Target, the coat protein from Steitzviridae: MFADPQTITLDGAGGTAKNLVKINQDNYGSEYYLADADGLSEYRLKIRHSKETVKAGANPVDRHNVELTQYVYPTTAVPNGRTRQIYVVLRMEPGDSLTAAEDLFEALPHWLTDANSIKLLGWES

Starting binder: SDEQNDQLAAQFQKLFDGAKKGKVPYEHIMMPFEHLARSLGEEQYKKLKEQMEKLIEEFEEWERERQ

Here is the predicted structure of the unmutated complex.
Amino acid sequence: MFADPQTITLDGAGGTAKNLVKINQDNYGSEYYLADADGLSEYRLKIRHSKETVKAGANPVDRHNVELTQYVYPTTAVPNGRTRQIYVVLRMEPGDSLTAAEDLFEALPHWLTDANSIKLLGWES
Amino acid sequence: SDEQNDQLAAQFQKLFDGAKKGKVPYEHIMMPFEHLARSLGEEQYKKLKEQMEKLIEEFEEWERERQ
């Protein structure tokens, strides 16, 4: 069970902690919310699990989705505001190794260092 | 839950405090409240709305006293 609130820290260690409060929960997911105190943006963290449709002869697949969205409020210069969104989906077979799945799931966030993120924003591949 | 509503109300209190300092426009308090209201169940919304009304009354009184 995920804690309430969920803490998201911008800019890594020593960065600004954002505490998102749970606003929705069902059997397959949850949603957390923060209206940031600086009055410039709001954040949503969504956690959702689902099962993919299985074609005949294929193995079943479970999906585990975590999505973080920032909506930046409109200003005169940017009248429609801006949306920034990042998400991760782990796809795995039910009953597969939880340890192997966990290791893979953690690998991508660890790879998303400042250096690699800057290269991605610079359109490097 | 009442704890979740209190935490949400605390978020908005900080925004009103920012507005008293001239750092947060009023529009940037009401817009997130409306966005959040769309996500909440009816019971949670009613409770949060009551808390918001108190914050708004306090802010309006603060404004009147400055004149």
């Amino acid at each position: 069970m995920f804690a309430d609130p969920q803490t998201i820290t911008l800019d890594g260690a020593g960065g600004t902690a954002k505490n998102l409060v749970k606003i929705n929960q069902d059997n397959y997911g949850s949603e957390y919310y923060l209206a940031d105190a600086d009055g410039l943006s709001e954040y949503r963290l969504k956690i959702r699990h689902s099962k993919e449709t299985v074609k005949a002869g294929a193995n079943p697949v479970d999906r585990h989705n975590v999505e973080l969205t920032q909506y930046v409020y409109p200003t005169t210069a940017v009248p429609n505001g801006r949306t920034r969104q990042i998400y991760v989906v782990l796809r795995m077979e039910p009953g597969d190794s939880l340890t192997a799945a966990e290791d893979l799931f953690e690998a991508l966030p660890h790879w998303l260092t400042d250096a690699n993120s800057i290269k991605l924003l610079g359109w490097e591949s | 839950s009442d704890e979740q509503n209190d935490q949400l109300a605390a978020q908005f209190q900080k925004l009103f405090d920012g507005a008293k300092k001239g750092k947060v426009p009023y529009e940037h308090i009401m817009m997130p409240f409306e966005h959040l209201a769309r996500s909440l169940g009816e019971e949670q919304y009613k409770k949060l709305k009551e808390q918001m009304e108190k914050l708004i009354e306090e802010f309006e009184e603060w404004e009147r006293e400055r004149q």

All structures and changes in binding described here were predicted computationally, and none was measured in the laboratory.

## Variant 1

When His35→Tyr, Leu36→Phe and Leu40→Ile were introduced into the starting binder, the first template, the predicted complex was much weaker. On binder helix 2, His35 had hydrogen-bonded to target Glu42 and Arg44, and Leu36 had rested against target Ile23 and Tyr33. The loop residue Leu40 had also touched Ile23. The larger rings may have crowded this surface, but no reliable pose emerged to show it.

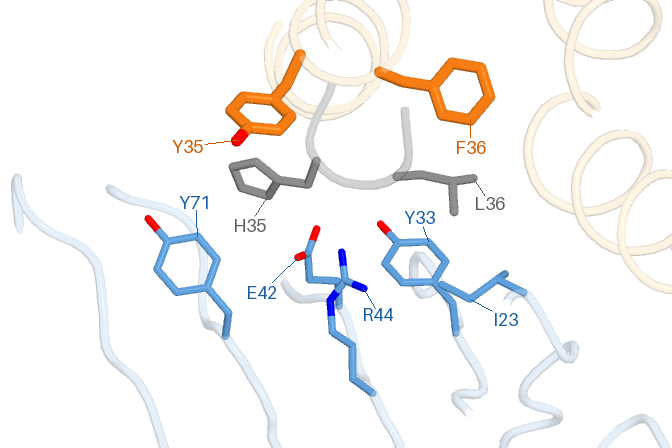
His35→Tyr and Leu36→Phe laid onto the template pose near target Ile23, Tyr33, Glu42 and Arg44, with old side chains gray, new ones orange and target residues blue. Dashes in these pictures mark polar contacts in a single prediction; the text follows the consensus of the predictions, so the two can differ.

## Variant 2

Gln11→Tyr, Val24→Asn and Ser39→Met together seemed to diminish predicted affinity sharply, leaving the binder's placement uncertain. Gln11, on helix 1, had hydrogen-bonded to the backbone of target Tyr33 and Ala35, the loop residue Val24 had touched target Gly39, and Ser39, on helix 2, had bonded to target Asn24 and Arg44. Removing two polar side chains that formed hydrogen bonds was a plausible cause.

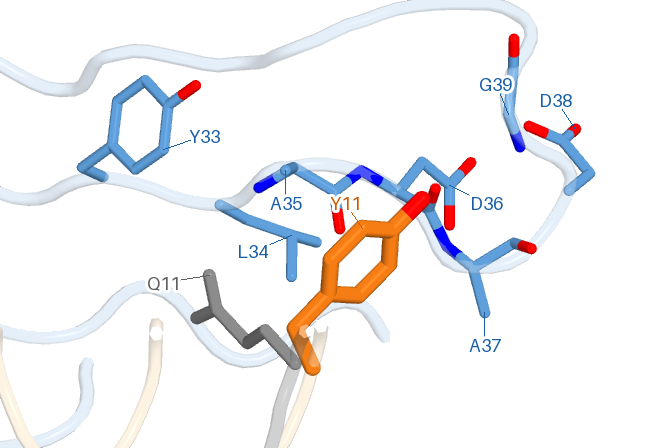
Gln11→Tyr laid onto the template pose beside target Tyr33, Leu34 and Ala35.

## Variant 3

With Gln7→Met in place, modelled binding was about the same as for the template. Both side chains lay against target Val21 from helix 1, suggesting that this contact needed little more than a flexible chain of similar length. The edit was not retained.

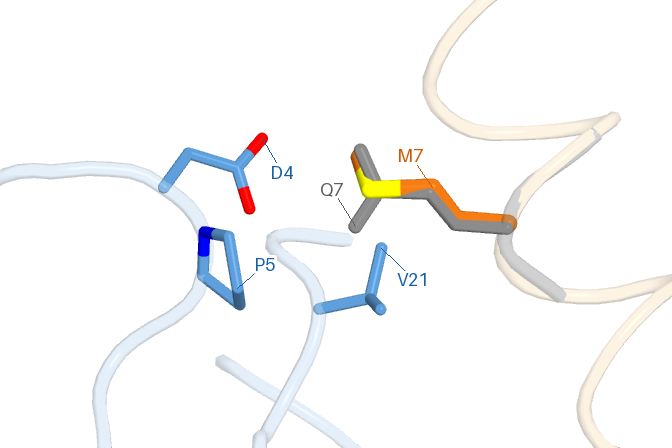
Gln7→Met with target Asp4, Pro5 and Val21.

## Variant 4

Carrying Leu36→Ile, the binder was predicted to be weaker than the template. Isoleucine still met target Ile23 and Tyr33, and binder Ser39 gained contact with Ile23, but binder Gln4 lost contact with target Val21. Branching closer to the backbone may have shifted how the binder sat, despite unchanged size and hydrophobicity.

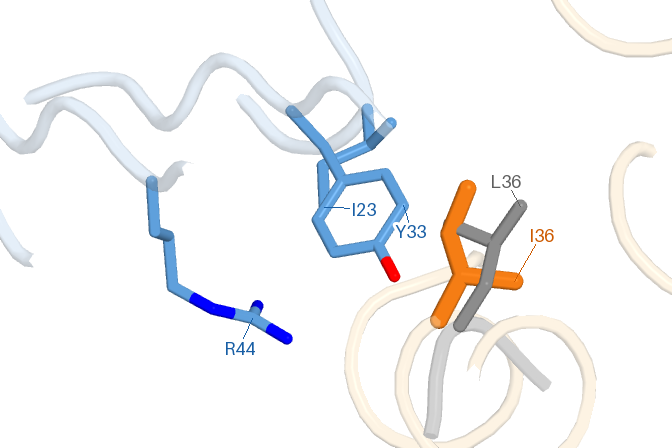
Leu36→Ile with target Ile23, Tyr33 and Arg44.

## Variant 5

Following Leu8→Glu, Leu36→Met and Gln44→Arg, the binder was expected to hold the target far less tightly, and no dependable pose was found. All three positions had faced target Ile23, with Leu8 on helix 1 also covering target Val21 and Gln44 on helix 3 only grazing the site. Two new charges beside this nonpolar patch were probably unfavorable, although the edits could not be separated.

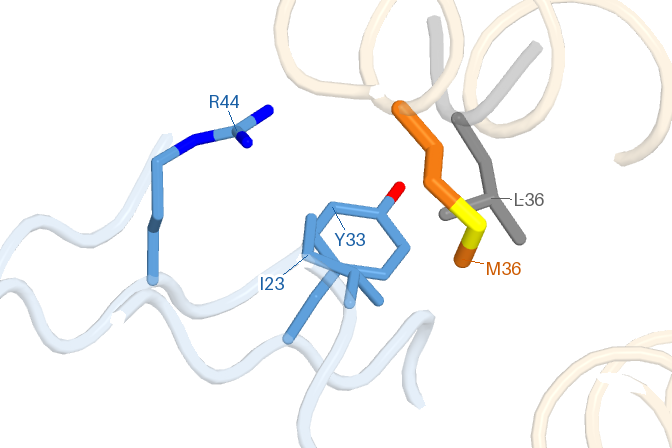
Leu36→Met with target Ile23, Tyr33 and Arg44.

## Variant 6

As a result of Leu15→Met, Val24→Ile and Met31→Phe, predicted affinity was lost. The original residues had all contacted target loops: Leu15 (helix 1) at Ala37, Val24 at Gly39, and Met31 (helix 2) at Tyr73 and Pro74. Every replacement remained hydrophobic, which pointed to shape, but the pose was too uncertain to explain the decline.

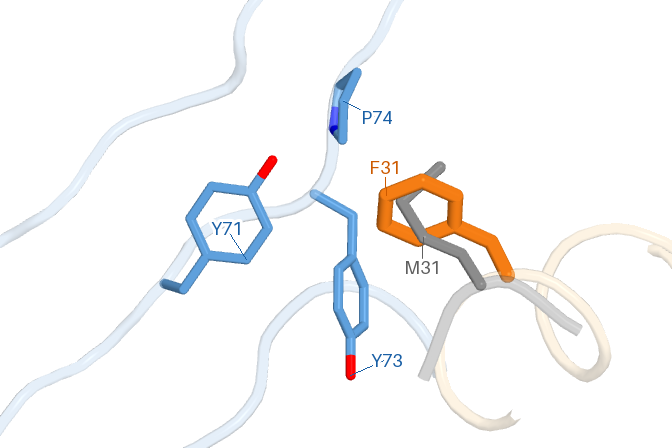
Met31→Phe with target Tyr71, Tyr73 and Pro74.

## Variant 7

When Gln4→Leu, Gln11→Asp and Val24→Ala were introduced, the modelled complex was far weaker and poorly defined. Leucine could not reproduce the hydrogen bond from Gln4, on helix 1, to target Asp4. Aspartate was shorter than Gln11 and lacked its donor group, while alanine offered less surface to target Gly39. Any of these might have contributed.

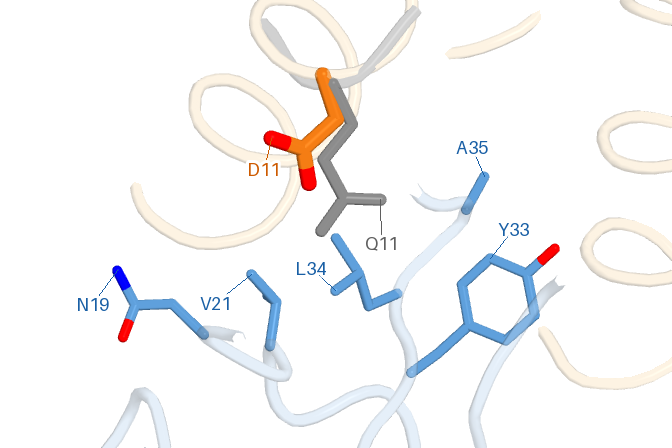
Gln11→Asp laid onto the template pose near target Tyr33, Leu34 and Ala35.

## Variant 8

Leu8→Ile appeared to reduce computed affinity. Leucine had sat firmly against target Val21 and Ile23, whereas isoleucine only brushed them. Leucine branches one carbon farther from the backbone, which probably let it cover these strand residues more fully.

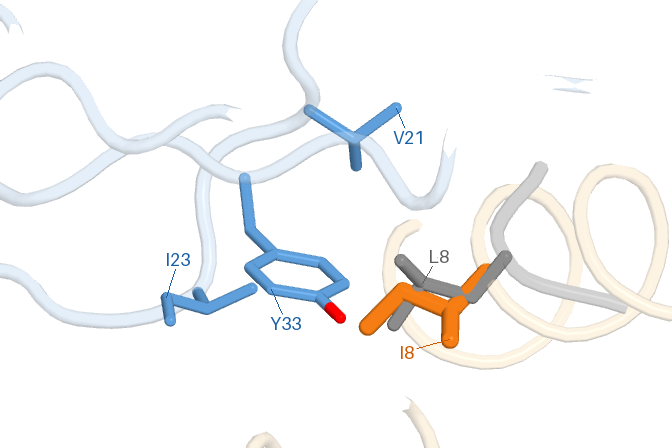
Leu8→Ile with target Val21, Ile23 and Tyr33.

## Variant 9

With Gln11→Glu in place, predicted binding was much weaker than for the template, and no credible pose remained. Glutamate preserved the side chain's length but replaced its amide with a charged group unable to donate hydrogen bonds. This suggested that the amide's pairing with the backbone of target Tyr33 and Ala35 was a key attachment.

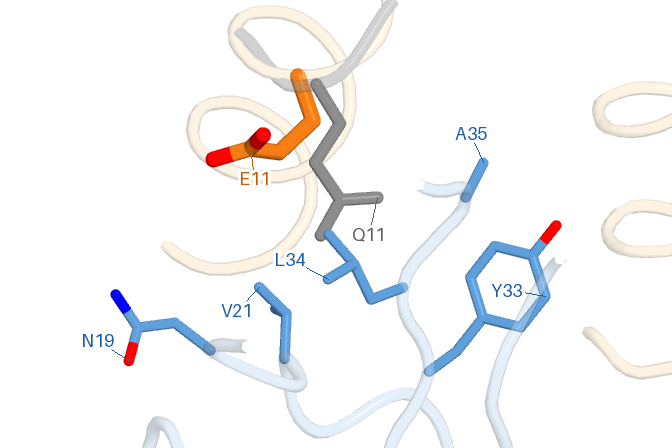
Gln11→Glu with target Tyr33, Leu34 and Ala35.

## Variant 10

Carrying Pro32→Met, the design was predicted to be a far stronger binder, and it became the template. Pro32, on helix 2, had contacted target Ala35 and Tyr73 and made a backbone hydrogen bond to target Tyr33. Methionine kept only the Tyr73 contact but reached target Gly39 and Leu40.

Elsewhere, binder Leu8 gained contact with Tyr33 and binder His35 gained a hydrogen bond to target Arg44, while binder Lys14 and His28 lost their packing against target Ala37 and Gly39, respectively. The longer side chain probably filled the space between target loops better, and removing proline may also have relaxed the helix.

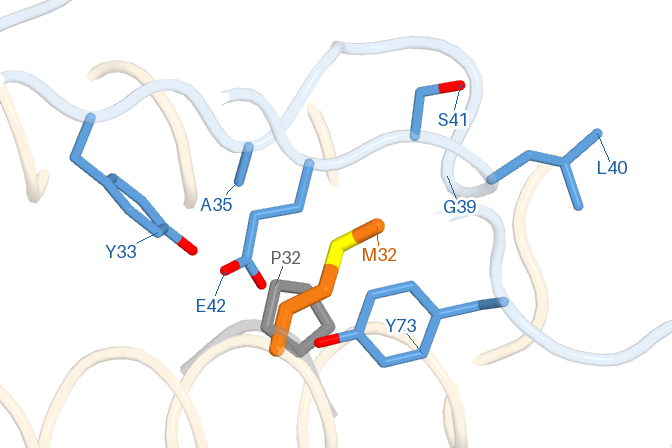
Pro32→Met with target Tyr33, Ala35, Gly39, Leu40 and Tyr73.

## Variant 11

Following His28→Arg, Met31→Glu and Gln44→Met, the binder was expected to bind more tightly, and all three edits were carried into the new template. On helix 2, Arg28 preserved histidine's hydrogen bonds to the backbone of target Gly39 and Pro74 and its contact with target Tyr73, and added packing against Gly39. Glu31 touched Tyr73 as methionine had. Met44 settled against target Ile23, which glutamine had scarcely reached.

Binder Lys14 regained target Ala37, binder Met32 exchanged target Leu40 for Ala35, and binder His35 bonded to Tyr73 while losing its backbone bond to target Arg44. Binder Val24 left Gly39. Arginine's reach and fuller nonpolar coverage of Ile23 were plausible benefits, but no edit was tested alone.

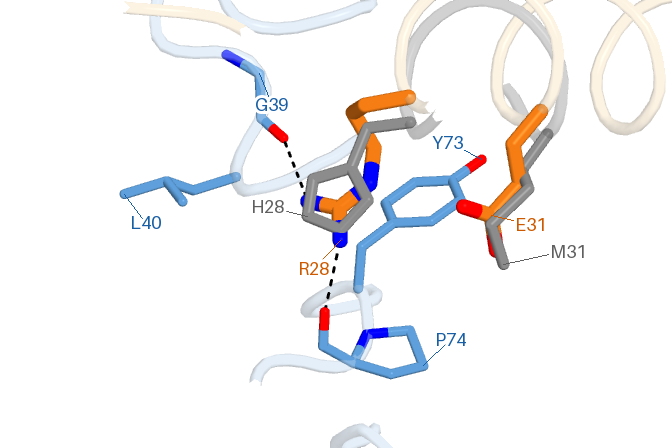
His28→Arg and Met31→Glu with target Gly39, Leu40, Tyr73 and Pro74.

## Variant 12

As a result of Leu8→Phe, Gln11→Val and His35→Phe, a great deal of predicted affinity was lost, along with any well-defined pose. Valine could not replace Gln11's bonds to the target backbone, nor phenylalanine those of His35 to target Glu42 and Tyr73. A ring at position 8 may also have fitted poorly against target Val21, Ile23 and Tyr33.

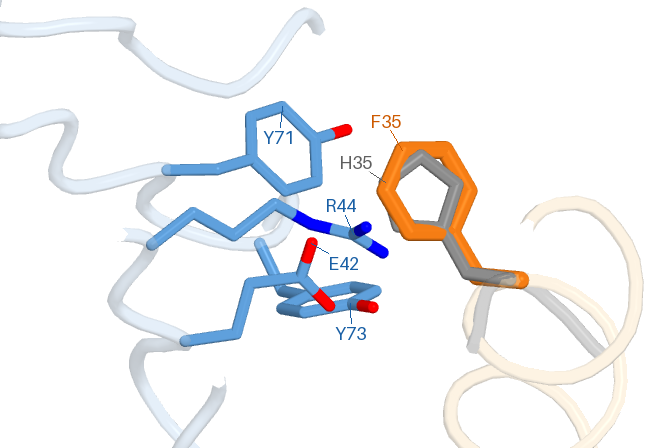
His35→Phe laid onto the template pose near target Glu42, Arg44, Tyr71 and Tyr73.

## Variant 13

When Gln11→His, Leu15→Tyr and Glu31→Asp were introduced, the computed complex was much weaker, with no trustworthy placement. Histidine can form hydrogen bonds, but its ring may not have matched glutamine's geometry along the target backbone. The edits also added bulk beside target Ala37 and shortened the side chain facing target Tyr73, so the cause remained open.

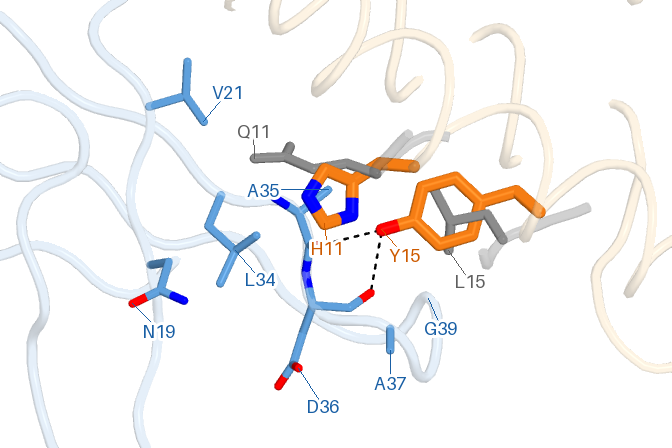
Leu15→Tyr and Gln11→His with target Leu34, Ala35, Asp36 and Ala37.

## Variant 14

Leu36→Trp seemed to lower modelled affinity severely, and the binder could not be placed with confidence. The indole was probably too large for the space leucine had occupied against target Ile23 and Tyr33. Together with the isoleucine result, this suggested a site sensitive to both size and shape.

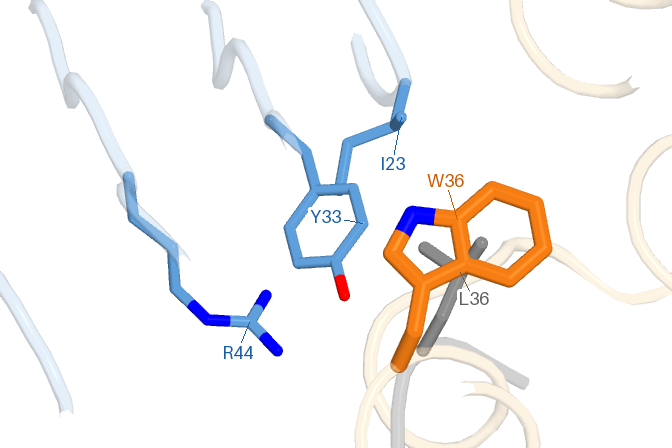
Leu36→Trp with target Ile23, Tyr33 and Arg44.

## Variant 15

With Gln4→Leu, Leu8→Gln and Phe12→Tyr in place, predicted binding fell far below that of the template, and the pose was unresolved. These helix 1 edits removed the hydrogen-bonding partner of target Asp4, put a polar amide against target Val21, Ile23 and Tyr33, and added a hydroxyl to the ring touching target Ala35. Mismatched polarity was a likely explanation, though no single edit could be blamed.

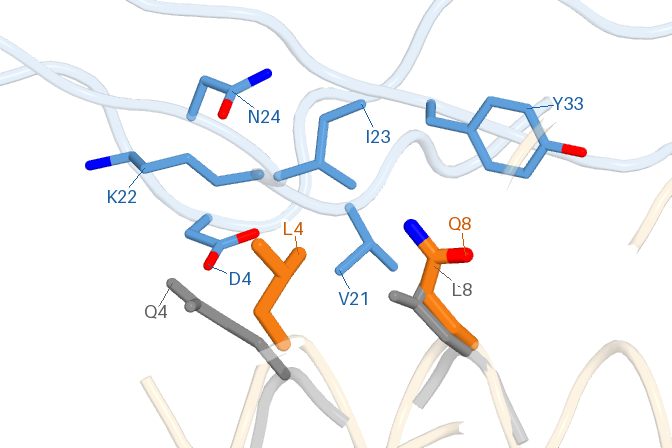
Leu8→Gln and Gln4→Leu laid onto the template pose near target Asp4, Val21, Ile23 and Tyr33.

## Variant 16

Carrying Lys14→Ala, the binder was predicted to be about as strong as the template, which was kept. Lysine had leaned on target Ala37 from helix 1, and alanine made only marginal contact, implying that this interaction contributed little.

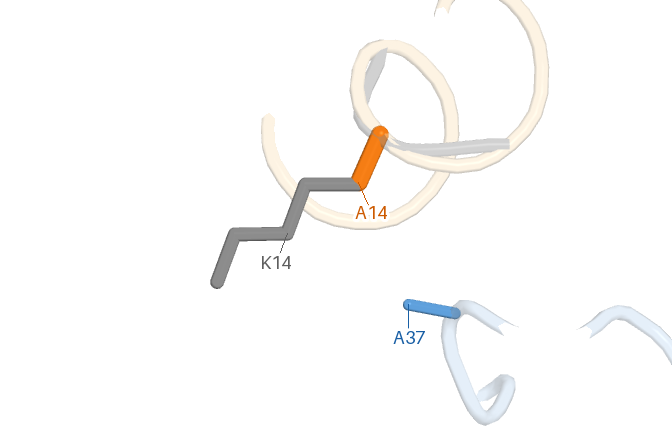
Lys14→Ala beside target Ala37.

## Final design and target preferences

The best design was variant 11, which combined Pro32→Met, His28→Arg, Met31→Glu and Gln44→Met. It had a confidently modelled interface and was predicted to bind far better than the starting binder.

Final binder: SDEQNDQLAAQFQKLFDGAKKGKVPYERIMEMFEHLARSLGEEMYKKLKEQMEKLIEEFEEWERERQ

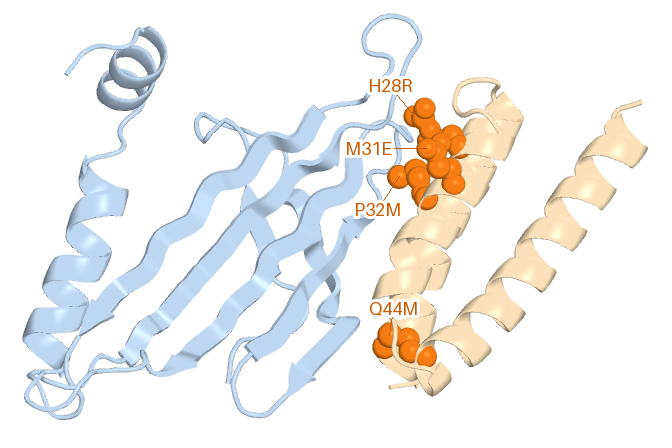
The final complex, with the target pale blue, the binder pale orange and side chains differing from the start shown as orange spheres.

The predictions favored closely fitted nonpolar side chains over target Val21, Ile23 and Tyr33, specifically leucine at binder positions 8 and 36. They also favored glutamine at position 11, paired with the backbone of target Tyr33 and Ala35, and methionine over proline at position 32, against target Ala35, Gly39 and Tyr73. Each of these preferences was supported by a single edit.

Support for the rest came only from combined edits. Arg28, Glu31 and Met44 were favored as a set, the first two at the target's Tyr73 loop and the last on its Ile23. Side chains able to hydrogen-bond seemed worth keeping at binder Gln4, His35 and Ser39, facing target Asp4, Glu42 and Arg44, respectively. Positions 7 and 14 each tolerated the one replacement tried.

The predictions argued against isoleucine at positions 8 and 36, tryptophan at 36 and glutamate at 11. Less directly, they disfavored any other replacement tried for Gln11, polar or aromatic residues at 8, and phenylalanine or tyrosine in place of His35.